The target here is pyruvate formate lyase-activating protein from a PVC group bacterium, an enzyme that switches on pyruvate formate lyase by installing a radical on it. The starting design is a 73-residue minibinder made of four short helices. Every structure and every binding outcome described below is computed, not measured at the bench, so whether any of these proteins really binds is unknown.

Target: MTGRVFEIREFTLQDGPGIRTTVFFKGCPLRCAWCHNPEGQSFAKETLTRRDGTRVACGEDWTPDGLAAELLTNADIMAQSGGGITFSGGEPLAQADFLLALIDALRARPEAADVGLALETSGYCPSATYRRVVQRLDFVYQDLKLADATAFAKWCGGDLDVVRGNVAWLKASGVRHVFRVPCIPGVNDTAADRLAFRAWAHPSPVEFLPYNVAAGAKYAMLGRRYALMPICLDGNRVQAKPRP

Starting design: MSESVQELLRILIEIFRRASREGGFRDRRDYARAFKRFMREGGVSAEEARFLMKILDRMSDRGLEAFYEDVLR

Predicted complex (target, then binder):
């Protein structure tokens, strides 16, 4: 059994408690217009073309044991900091069987005893899959992308009821979690939107993440267009804002 | 201990920011120099210093460059 990842990033500070190693899985069931990891949307291996014309491979296959060893390279630092491993990417739950095998391989290693396991997820997967994986984790960042079903279908290409069901279960599960809203001007960042996200998250904590002006940079590396830039004046204002 | 580690991480970020204000990183030596000065000023314990040095020693040159660029954003 193998899984496919496109990046392993060591010493991350923003992807959960403490010092972490973040692994980025290929494959995503959604097509969010603001996705800043477009290389993670397709499961297929791809070639990225950098601005200087250099071509690099995107997508590498791993066995569960091989990836567990790699992710635990700095287990002592992660454990000492109260940190661990964060599963991110596209959508890690799109490779749930591999992720479960990886969790087993990690837990079998003595050096992982105090290494926390965290997930960043859209929550867009079957409920049985969500529950099986999330119950094995120490912490979850769960995205709340849009609170309106029509908007979710338009901007992400999915059925919001799938996410609503998994969010409801997560809130009742006892698993530690924080909801995160990626704030996208002209899409989901009105005062009414913020009230809806807070009501949806209640009583769990929710963080509002500022719009990432660099989100479109990776699309050119794939030969794709970032749709939000030509359509959204707020995106252009954010993107074009001079640095002081 | 966890709160102590969070404070050490803030110290590490501040060291990077000081180096940026002093003309940026040219290589690992700039970071090490700023870190050693901060340690001598009594900002960290011997245990904390060993932990921070372990982190610095484990970062690859590419990883250190990426972390530095993230701090400047």
């Amino acid at each position: 059994m193998t899984g496919r990842v496109f990046e392993i990033r060591e010493f991350t500070l923003q992807d959960g408690p403490g010092i972490r190693t973040t692994v980025f899985f290929k494959g995503c069931p959604l097509r969010c217009a603001w996705c800043h990891n477009p290389e993670g949307q397709s499961f297929a291996k791809e070639t990225l073309t950098r601005r200087d014309g250099t071509r690099v491979a995107c997508g590498e296959d791993w066995t569960p044991d091989g990836l567990a060893a790699e992710l635990l390279t700095n287990a002592d630092i992660m454990a000492q900091s109260g940190g661990g491993i964060t599963f991110s990417g596209g959508e890690p739950l799109a490779q749930a069987d591999f992720l479960l095998a990886l969790i087993d391989a990690l837990r079998a290693r003595p050096e992982a005893a105090d290494v926390g396991l965290a997930l960043e997820t859209s929550g867009y997967c079957p409920s049985a899959t969500y529950r099986r994986v999330v119950q094995r984790l120490d912490f979850v960042y769960q995205d709340l992308k849009l609170a309106d079903a029509t908007a979710f279908a338009k901007w992400c290409g999915g059925d919001l009821d799938v996410v609503r069901g998994n969010v409801a279960w997560l809130k009742a599960s006892g698993v530690r979690h924080v909801f995160r809203v990626p704030c996208i001007p002209g899409v989901n960042d009105t005062a009414a939107d913020r009230l809806a996200f807070r009501a949806w998250a209640h009583p769990s904590p929710v963080e509002f993440l500022p719009y990432n002006v660099a989100a479109g940079a990776k699309y050119a590396m794939l030969g794709r267009r970032y749709a939000l830039m030509p359509i959204c004046l707020d995106g252009n204002r954010v993107q074009a804002k001079p640095r002081p | 201990m966890s709160e102590s580690v969070q404070e050490l991480l803030r110290i590490l970020i501040e060291i990077f920011r000081r180096a940026s204000r002093e003309g940026g990183f040219r290589d690992r030596r700039d970071y090490a120099r700023a870190f050693k000065r901060f340690m001598r000023e009594g900002g960290v314990s011997a245990e904390e210093a060993r932990f921070l040095m372990k982190i610095l020693d484990r970062m690859s040159d590419r990883g250190l460059e990426a972390f530095y660029e993230d701090v400047l954003r």

The binder sits on a patch with two characters. One part is greasy: F11, L13, I19 and I77 of the target. The other is polar or charged: E10, Q14, D15, N74, D76, Q80 and S81.

Three stretches of the binder do most of the work. On helix 1, V5 packs on the target's S81, L9 on L13 and I19, and I13 on L13. On helix 3, F51 rests on I19, I77 and Q80, while I55 fills in against F11, I19 and I77. Beside them are two basic residues: K54 forms a salt bridge with D76 and a hydrogen bond to Q80, and R58 forms a salt bridge with D76 and a hydrogen bond to N74. Finally, M59, in the loop before helix 4, packs on F11, and F67 on helix 4 packs on L13.

In each round, mutations are made to the running best, which at first is this starting design. A mutant that ranks higher takes its place.

## Round 1: L12->F / G42->E / S60->T

With these three mutations, on helix 1, helix 2 and the loop before helix 4, predicted binding is stronger, and the triple mutant becomes the running best. Before the change, none of the three positions has a steady contact with the target. Afterwards F12 just grazes the target's L13, while E42 and T60 still touch nothing. An aromatic ring is larger than leucine's side chain, which may be how position 12 comes within reach of L13. Elsewhere, F51 trades I77 for S81, I55 loses I77, and the binder's R62 gains a salt bridge with the target's E10. The three mutations arrive together, so none can be credited alone.

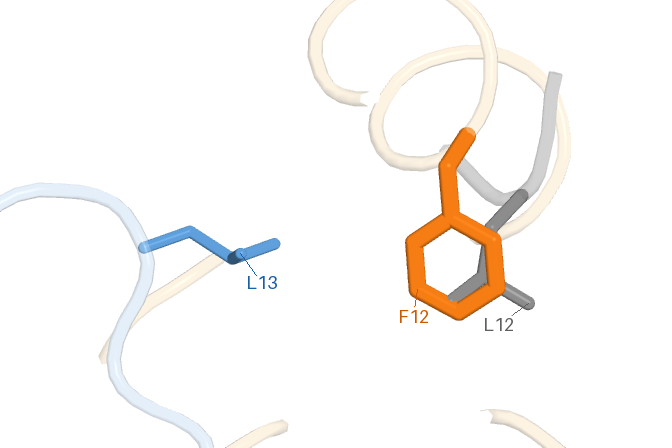
Close-up of L12->F beside the target's L13, with the old side chain in gray, the new one in orange and the target in blue. Only one of the repeated predictions is pictured each time, with dashes for its possible hydrogen bonds; the description keeps to bonds found in a majority of the models.

## Round 2: V71->L

This single mutation near the end of helix 4 leaves predicted affinity about where it was, and the running best stays. V71 lies at the rim of the interface, lightly touching the target's L13 and Q14; L71 keeps only a faint contact with Q14. I55 regains I77, but R62 loses its salt bridge with E10. Swapping one greasy side chain for a slightly larger one probably matters little at a position with so little contact.

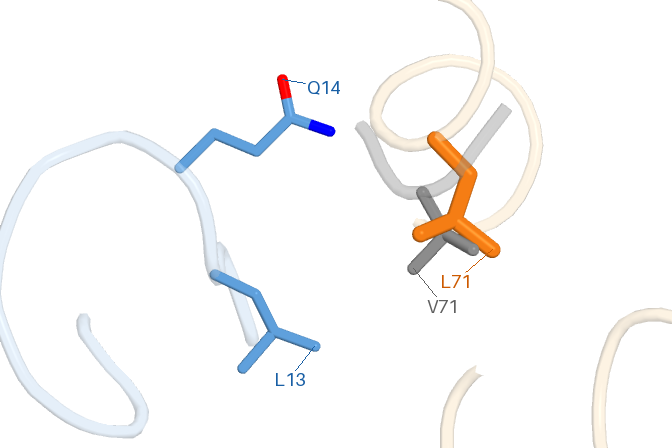
Close-up of V71->L near the target's L13 and Q14.

## Round 3: G63->S / D70->E

Both mutations are on helix 4, and together they are predicted to strengthen binding; the pair is carried forward. Neither G63 nor D70 has a steady contact beforehand. S63 now forms a hydrogen bond to the target's E10 and packs on F11. The side chain of E70 forms a hydrogen bond to the backbone of Q14, even though its negative charge lies close to that of D15. Glutamate is longer than aspartate, which may be what lets it reach. I55 also packs on I77 again, while R62 gives up its salt bridge with E10. How much each mutation contributes is unresolved.

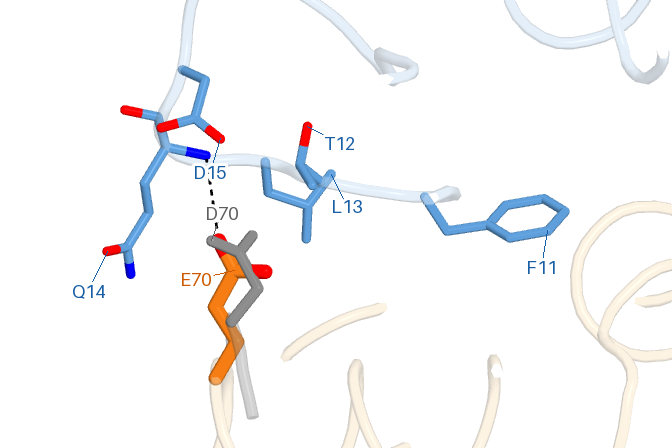
Close-up of D70->E near the target's F11, T12, L13, Q14 and D15.

## Round 4: E48->D / R73->L

The double mutant ranks level with the running best, which is kept. E48 is on helix 3 and R73 is the last residue of the chain. Neither has a steady contact with the target before or after. One mutation keeps the negative charge and the other removes a positive one, but away from the interface neither seems to count for much.

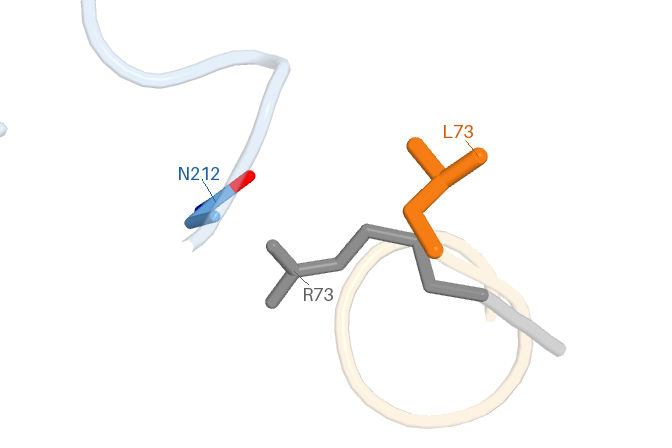
Close-up of R73->L, with the target's N212 the nearest residue drawn.

## Round 5: M59->I / E70->N

Predicted affinity falls sharply, and the running best is unchanged. I59 still packs on the target's F11, as M59 does. Position 70 changes more: E70's hydrogen bond to the backbone of Q14 disappears, and N70 packs on R9 instead. F67 also loses L13. There are gains too, since L9 picks up L13 and R62 forms salt bridges with two target acids, E10 and the target's own E70. Those gains don't rescue the design. Asparagine is shorter than glutamate and carries no charge, so it may be a poor stand-in at position 70, but M59->I could share the blame.

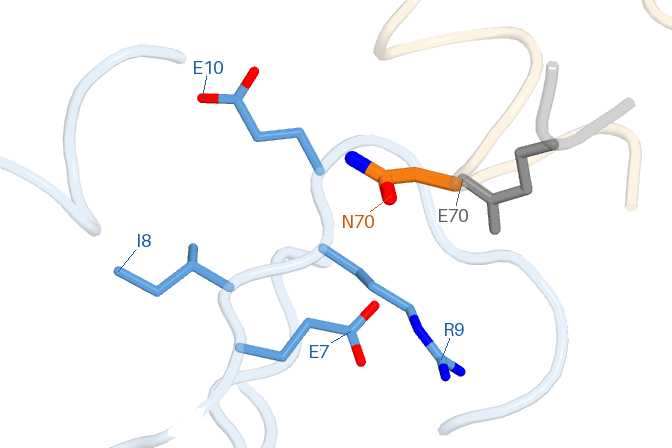
Close-up of E70->N near the target's E7, I8, R9 and E10, with the old binder laid onto the new pose.

## Round 6: M1->I / L9->R

This pair ranks lower, so the running best stays. M1, at the start of the chain, packs on the target's G18, S81 and G82; I1 packs on P17 instead. On helix 1, L9 packs on G18 and I19. R9 gives up both, packing on L13 and forming a hydrogen bond to its backbone. F51 gains I19 and I77, yet predicted binding is still weaker. A likely reason is that a charged side chain suits the greasy surface around I19 less well than leucine does, though the change at M1 can't be ruled out.

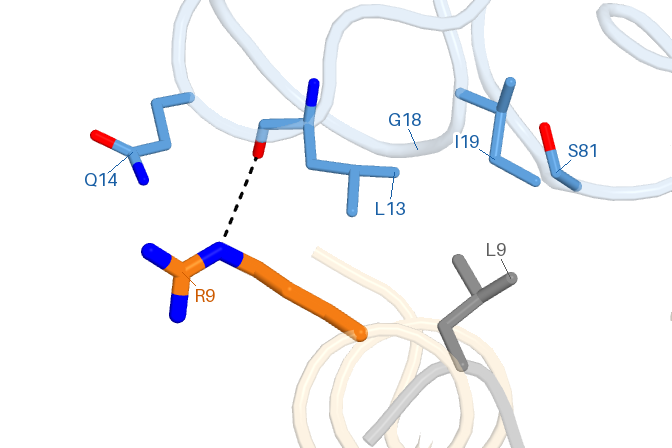
Close-up of L9->R near the target's L13, Q14, G18, I19 and S81.

## Round 7: S4->E / I55->V / R73->Q

There is no real change in predicted affinity, and the running best holds its place. S4, near the start of the chain, and R73, at its end, have no steady contact before or after. I55 is central to helix 3, and V55 keeps all three of its partners: F11, I19 and I77. Valine is only slightly smaller than isoleucine and has a similar branched shape, which probably explains why it is tolerated. F51 also gains I19 and I77, with no visible benefit.

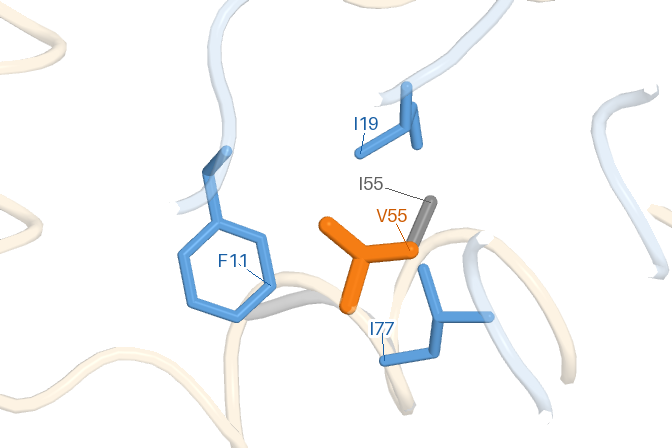
Close-up of I55->V among the target's F11, I19 and I77.

## Round 8: M1->L / I55->L / R58->M

Here predicted binding is much weaker, and the running best remains. The model no longer places the binder with confidence, so the new contacts can't be read. What was at stake is clear, however. In the running best, R58 packs on F11, N74 and I77, forms a hydrogen bond to N74 and makes a salt bridge with D76. Methionine has no charge and cannot form that salt bridge, which may account for much of the loss. With I55 and M1 changed as well, the cause isn't isolated.

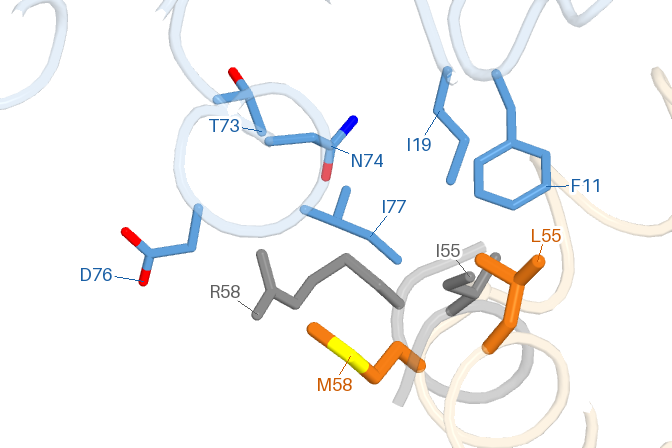
Close-up of R58->M and I55->L near the target's F11, I19, T73, N74, D76 and I77.

## Round 9: K54->Q / V71->R

The double mutant ranks far lower, and nothing is carried forward. Again there is no trustworthy placement to inspect. K54 on helix 3 normally forms a salt bridge with the target's D76, packs on I77 and forms a hydrogen bond to Q80. Glutamine is polar but neutral, so the salt bridge cannot survive, a plausible cause of the drop. V71, which only grazes L13, becomes a charged arginine in the same round, and its share is unknown.

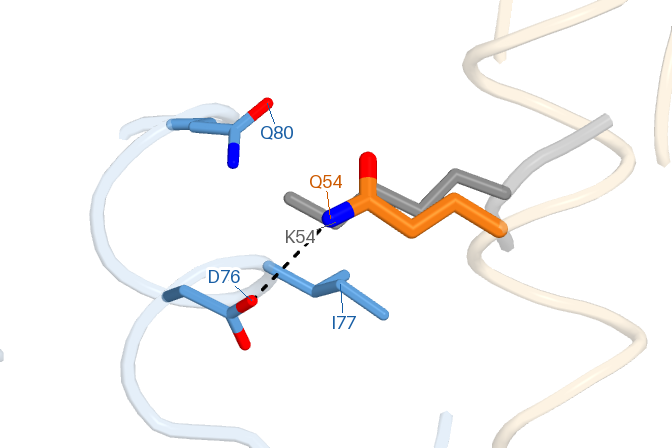
Close-up of K54->Q near the target's D76, I77 and Q80.

## Round 10: I13->M / S63->G

These two mutations are predicted to weaken binding, and the running best stays. On helix 1, M13 packs on the target's L13 just as I13 does. On helix 4, returning to G63 removes both the hydrogen bond to E10 and the packing on F11. R62 steps in with a salt bridge to E10 and contact with T73, but that isn't enough. Glycine has no side chain to offer E10 or F11, so S63->G is the likelier culprit, though not a proven one.

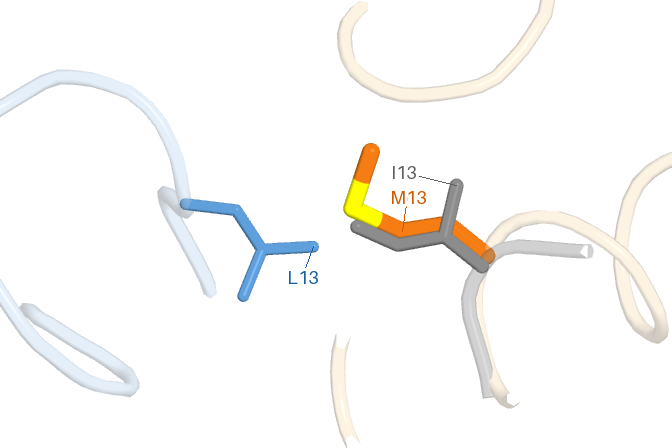
Close-up of I13->M beside the target's L13.

## Round 11: S45->P

Predicted affinity barely moves, and the running best is retained. S45 is in the loop between helices 2 and 3, clear of the target, and P45 is equally remote. Proline can stiffen a loop, but nothing here shows that helping or hurting.

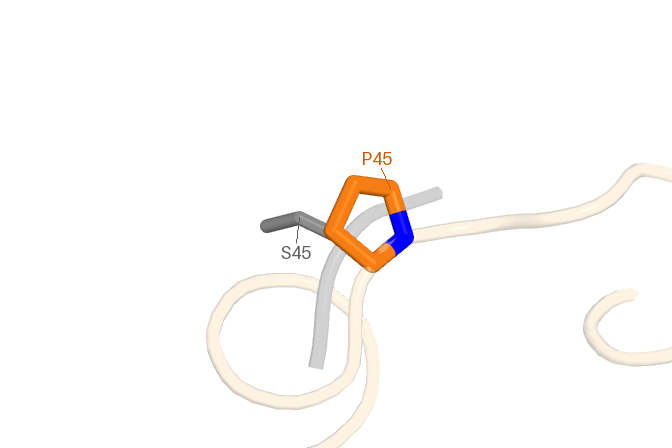
Close-up of S45->P, with no target residue close enough to be drawn.

## Round 12: F51->L / R58->K

Both mutations are on helix 3, and with them the design ranks far lower; the running best stands. F51 packs on Q80 and S81, and R58 has its network around D76 and N74. The new pose is too uncertain to read. Lysine keeps the positive charge, so charge alone may not be enough at position 58. Equally, leucine lacks the aromatic ring of F51, and the two effects can't be separated.

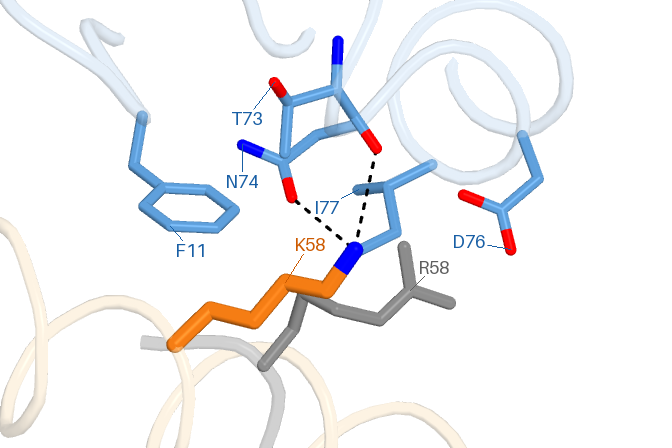
Close-up of R58->K near the target's F11, T73, N74, D76 and I77.

## Round 13: F51->Y / R58->Q / R73->Y

Predicted binding is again much weaker, leaving the running best in place. Y51 keeps an aromatic ring but adds a polar hydroxyl. Q58 can still form hydrogen bonds but has no charge with which to pair with D76, a likely part of the problem. R73 has no steady contact to lose. The model can't settle on a pose, so the contacts offer no way to divide the blame.

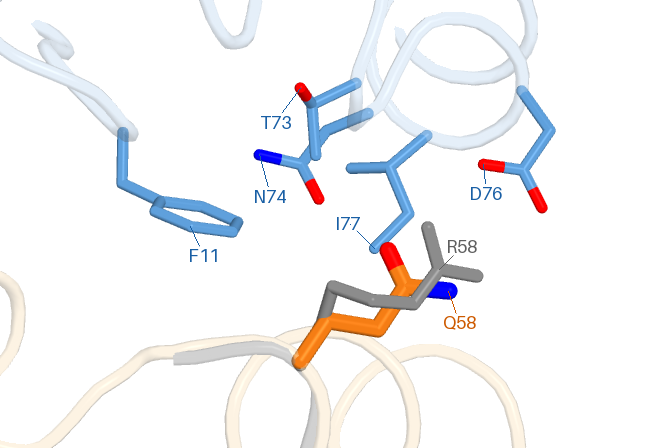
Close-up of R58->Q near the target's F11, T73, N74, D76 and I77.

## Round 14: A66->N / F67->M

This helix 4 pair ranks higher and becomes the running best. A66 has no steady contact, while N66 lightly touches the target's R9. M67 packs on F11 and L13, exactly the partners F67 had. Meanwhile I55 loses I77. The contacts therefore don't really explain the gain. They do show that flexible, greasy methionine can cover the same surface as phenylalanine, and the credit belongs to the pair.

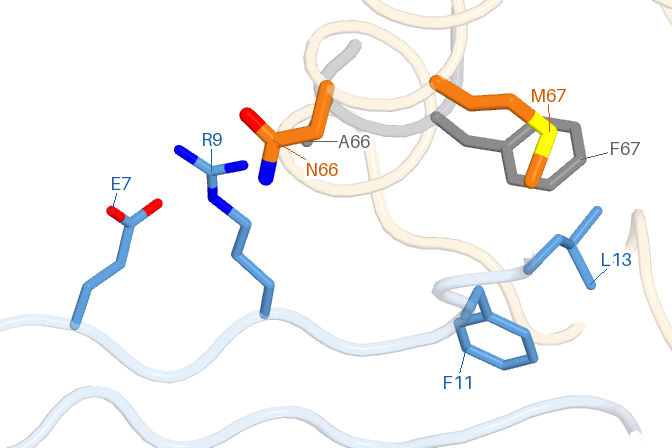
Close-up of F67->M and A66->N near the target's E7, R9, F11 and L13.

## Round 15: L9->N / K54->Q / R58->K

Together these are predicted to weaken binding greatly, and the running best stays. This time the pose can be read. N9 keeps G18, with a hydrogen bond to its backbone, but loses I19 and S81. Q54 only brushes I77 and Q80, and its salt bridge with D76 is gone. K58 keeps its own salt bridge with D76 and its packing on I77, but loses the hydrogen bond to N74 and the contact with F11. The broad loss of contacts fits the result, with neutral glutamine's inability to pair with D76 a probable contributor. No single mutation can be blamed.

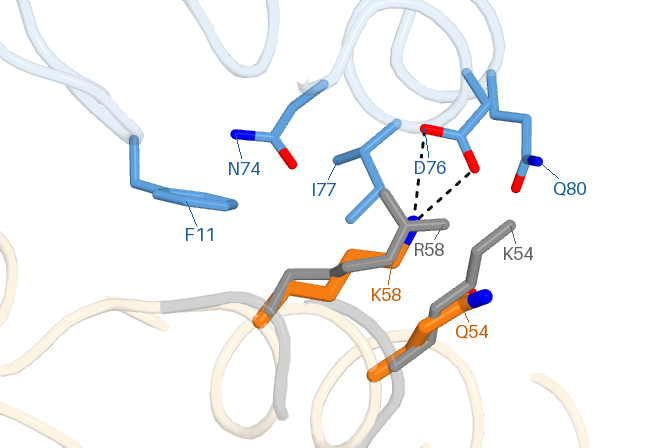
Close-up of R58->K and K54->Q near the target's F11, N74, D76, I77 and Q80.

## Round 16: L9->M

Predicted affinity rises with this lone mutation on helix 1, and it is carried forward. L9 packs on the target's G18, I19 and S81; M9 keeps I19 and S81 but lets go of G18. Methionine is still greasy but more flexible than leucine, which may help it settle here. Over on helix 4, E70 gains contacts with T12 and L13, including a side-chain hydrogen bond to the backbone of L13. Why a change at position 9 should bring that about isn't clear from the contacts.

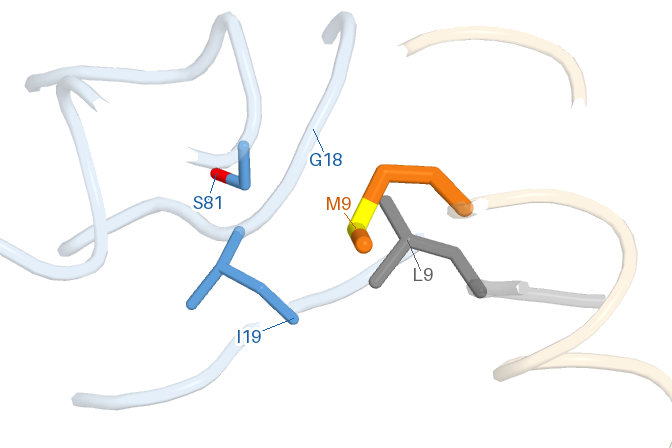
Close-up of L9->M near the target's G18, I19 and S81.

## The final design

The design from round 16 is the overall best. It differs from the start at eight positions, ranks far higher in predicted binding, and has a confidently modelled interface.

Final design: MSESVQELMRIFIEIFRRASREGGFRDRRDYARAFKRFMREEGVSAEEARFLMKILDRMTDRSLENMYEEVLR

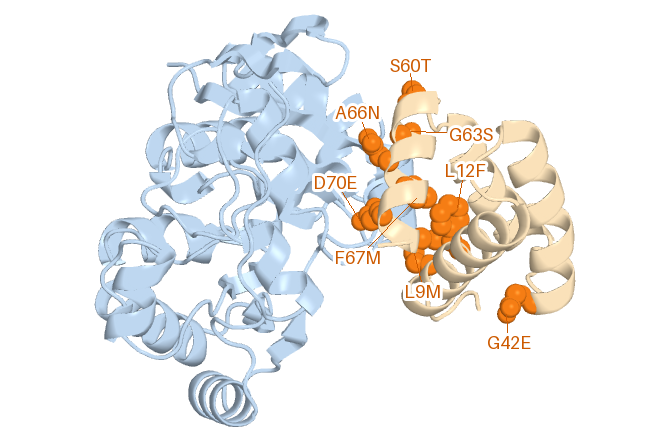
The whole final complex, with the target in pale blue, the binder in pale orange, and the side chains that differ from the start as orange spheres.

## What this target wants from a binder

The predictions favor a greasy core flanked by well-placed charge. On helix 1, position 9 wants a flexible, nonpolar side chain: methionine beats leucine on its own, while arginine and asparagine appear only in weaker combinations. V5, F12 and I13 complete that face against S81 and L13.

On helix 3, the predictions favor keeping K54 and R58, which both pair with the target's D76. Every combination that replaces either one ranks far lower, even when lysine preserves the charge at 58. F51 is best left aromatic and without a hydroxyl, though its replacements were only seen alongside changes at R58. Position 55 wants a branched, greasy residue: valine is tolerated, while leucine appears only in a much weaker combination.

On helix 4, a small hydroxyl at 63 and a glutamate at 70 look favorable, as does methionine at 67, all with the caution that they were tested in company. M59, in the loop before it, is best kept for its packing on F11.

The main things to avoid are neutral side chains opposite D76 and polar or charged ones against I19. Positions 45, 48 and 73, away from the surface, offer little to gain.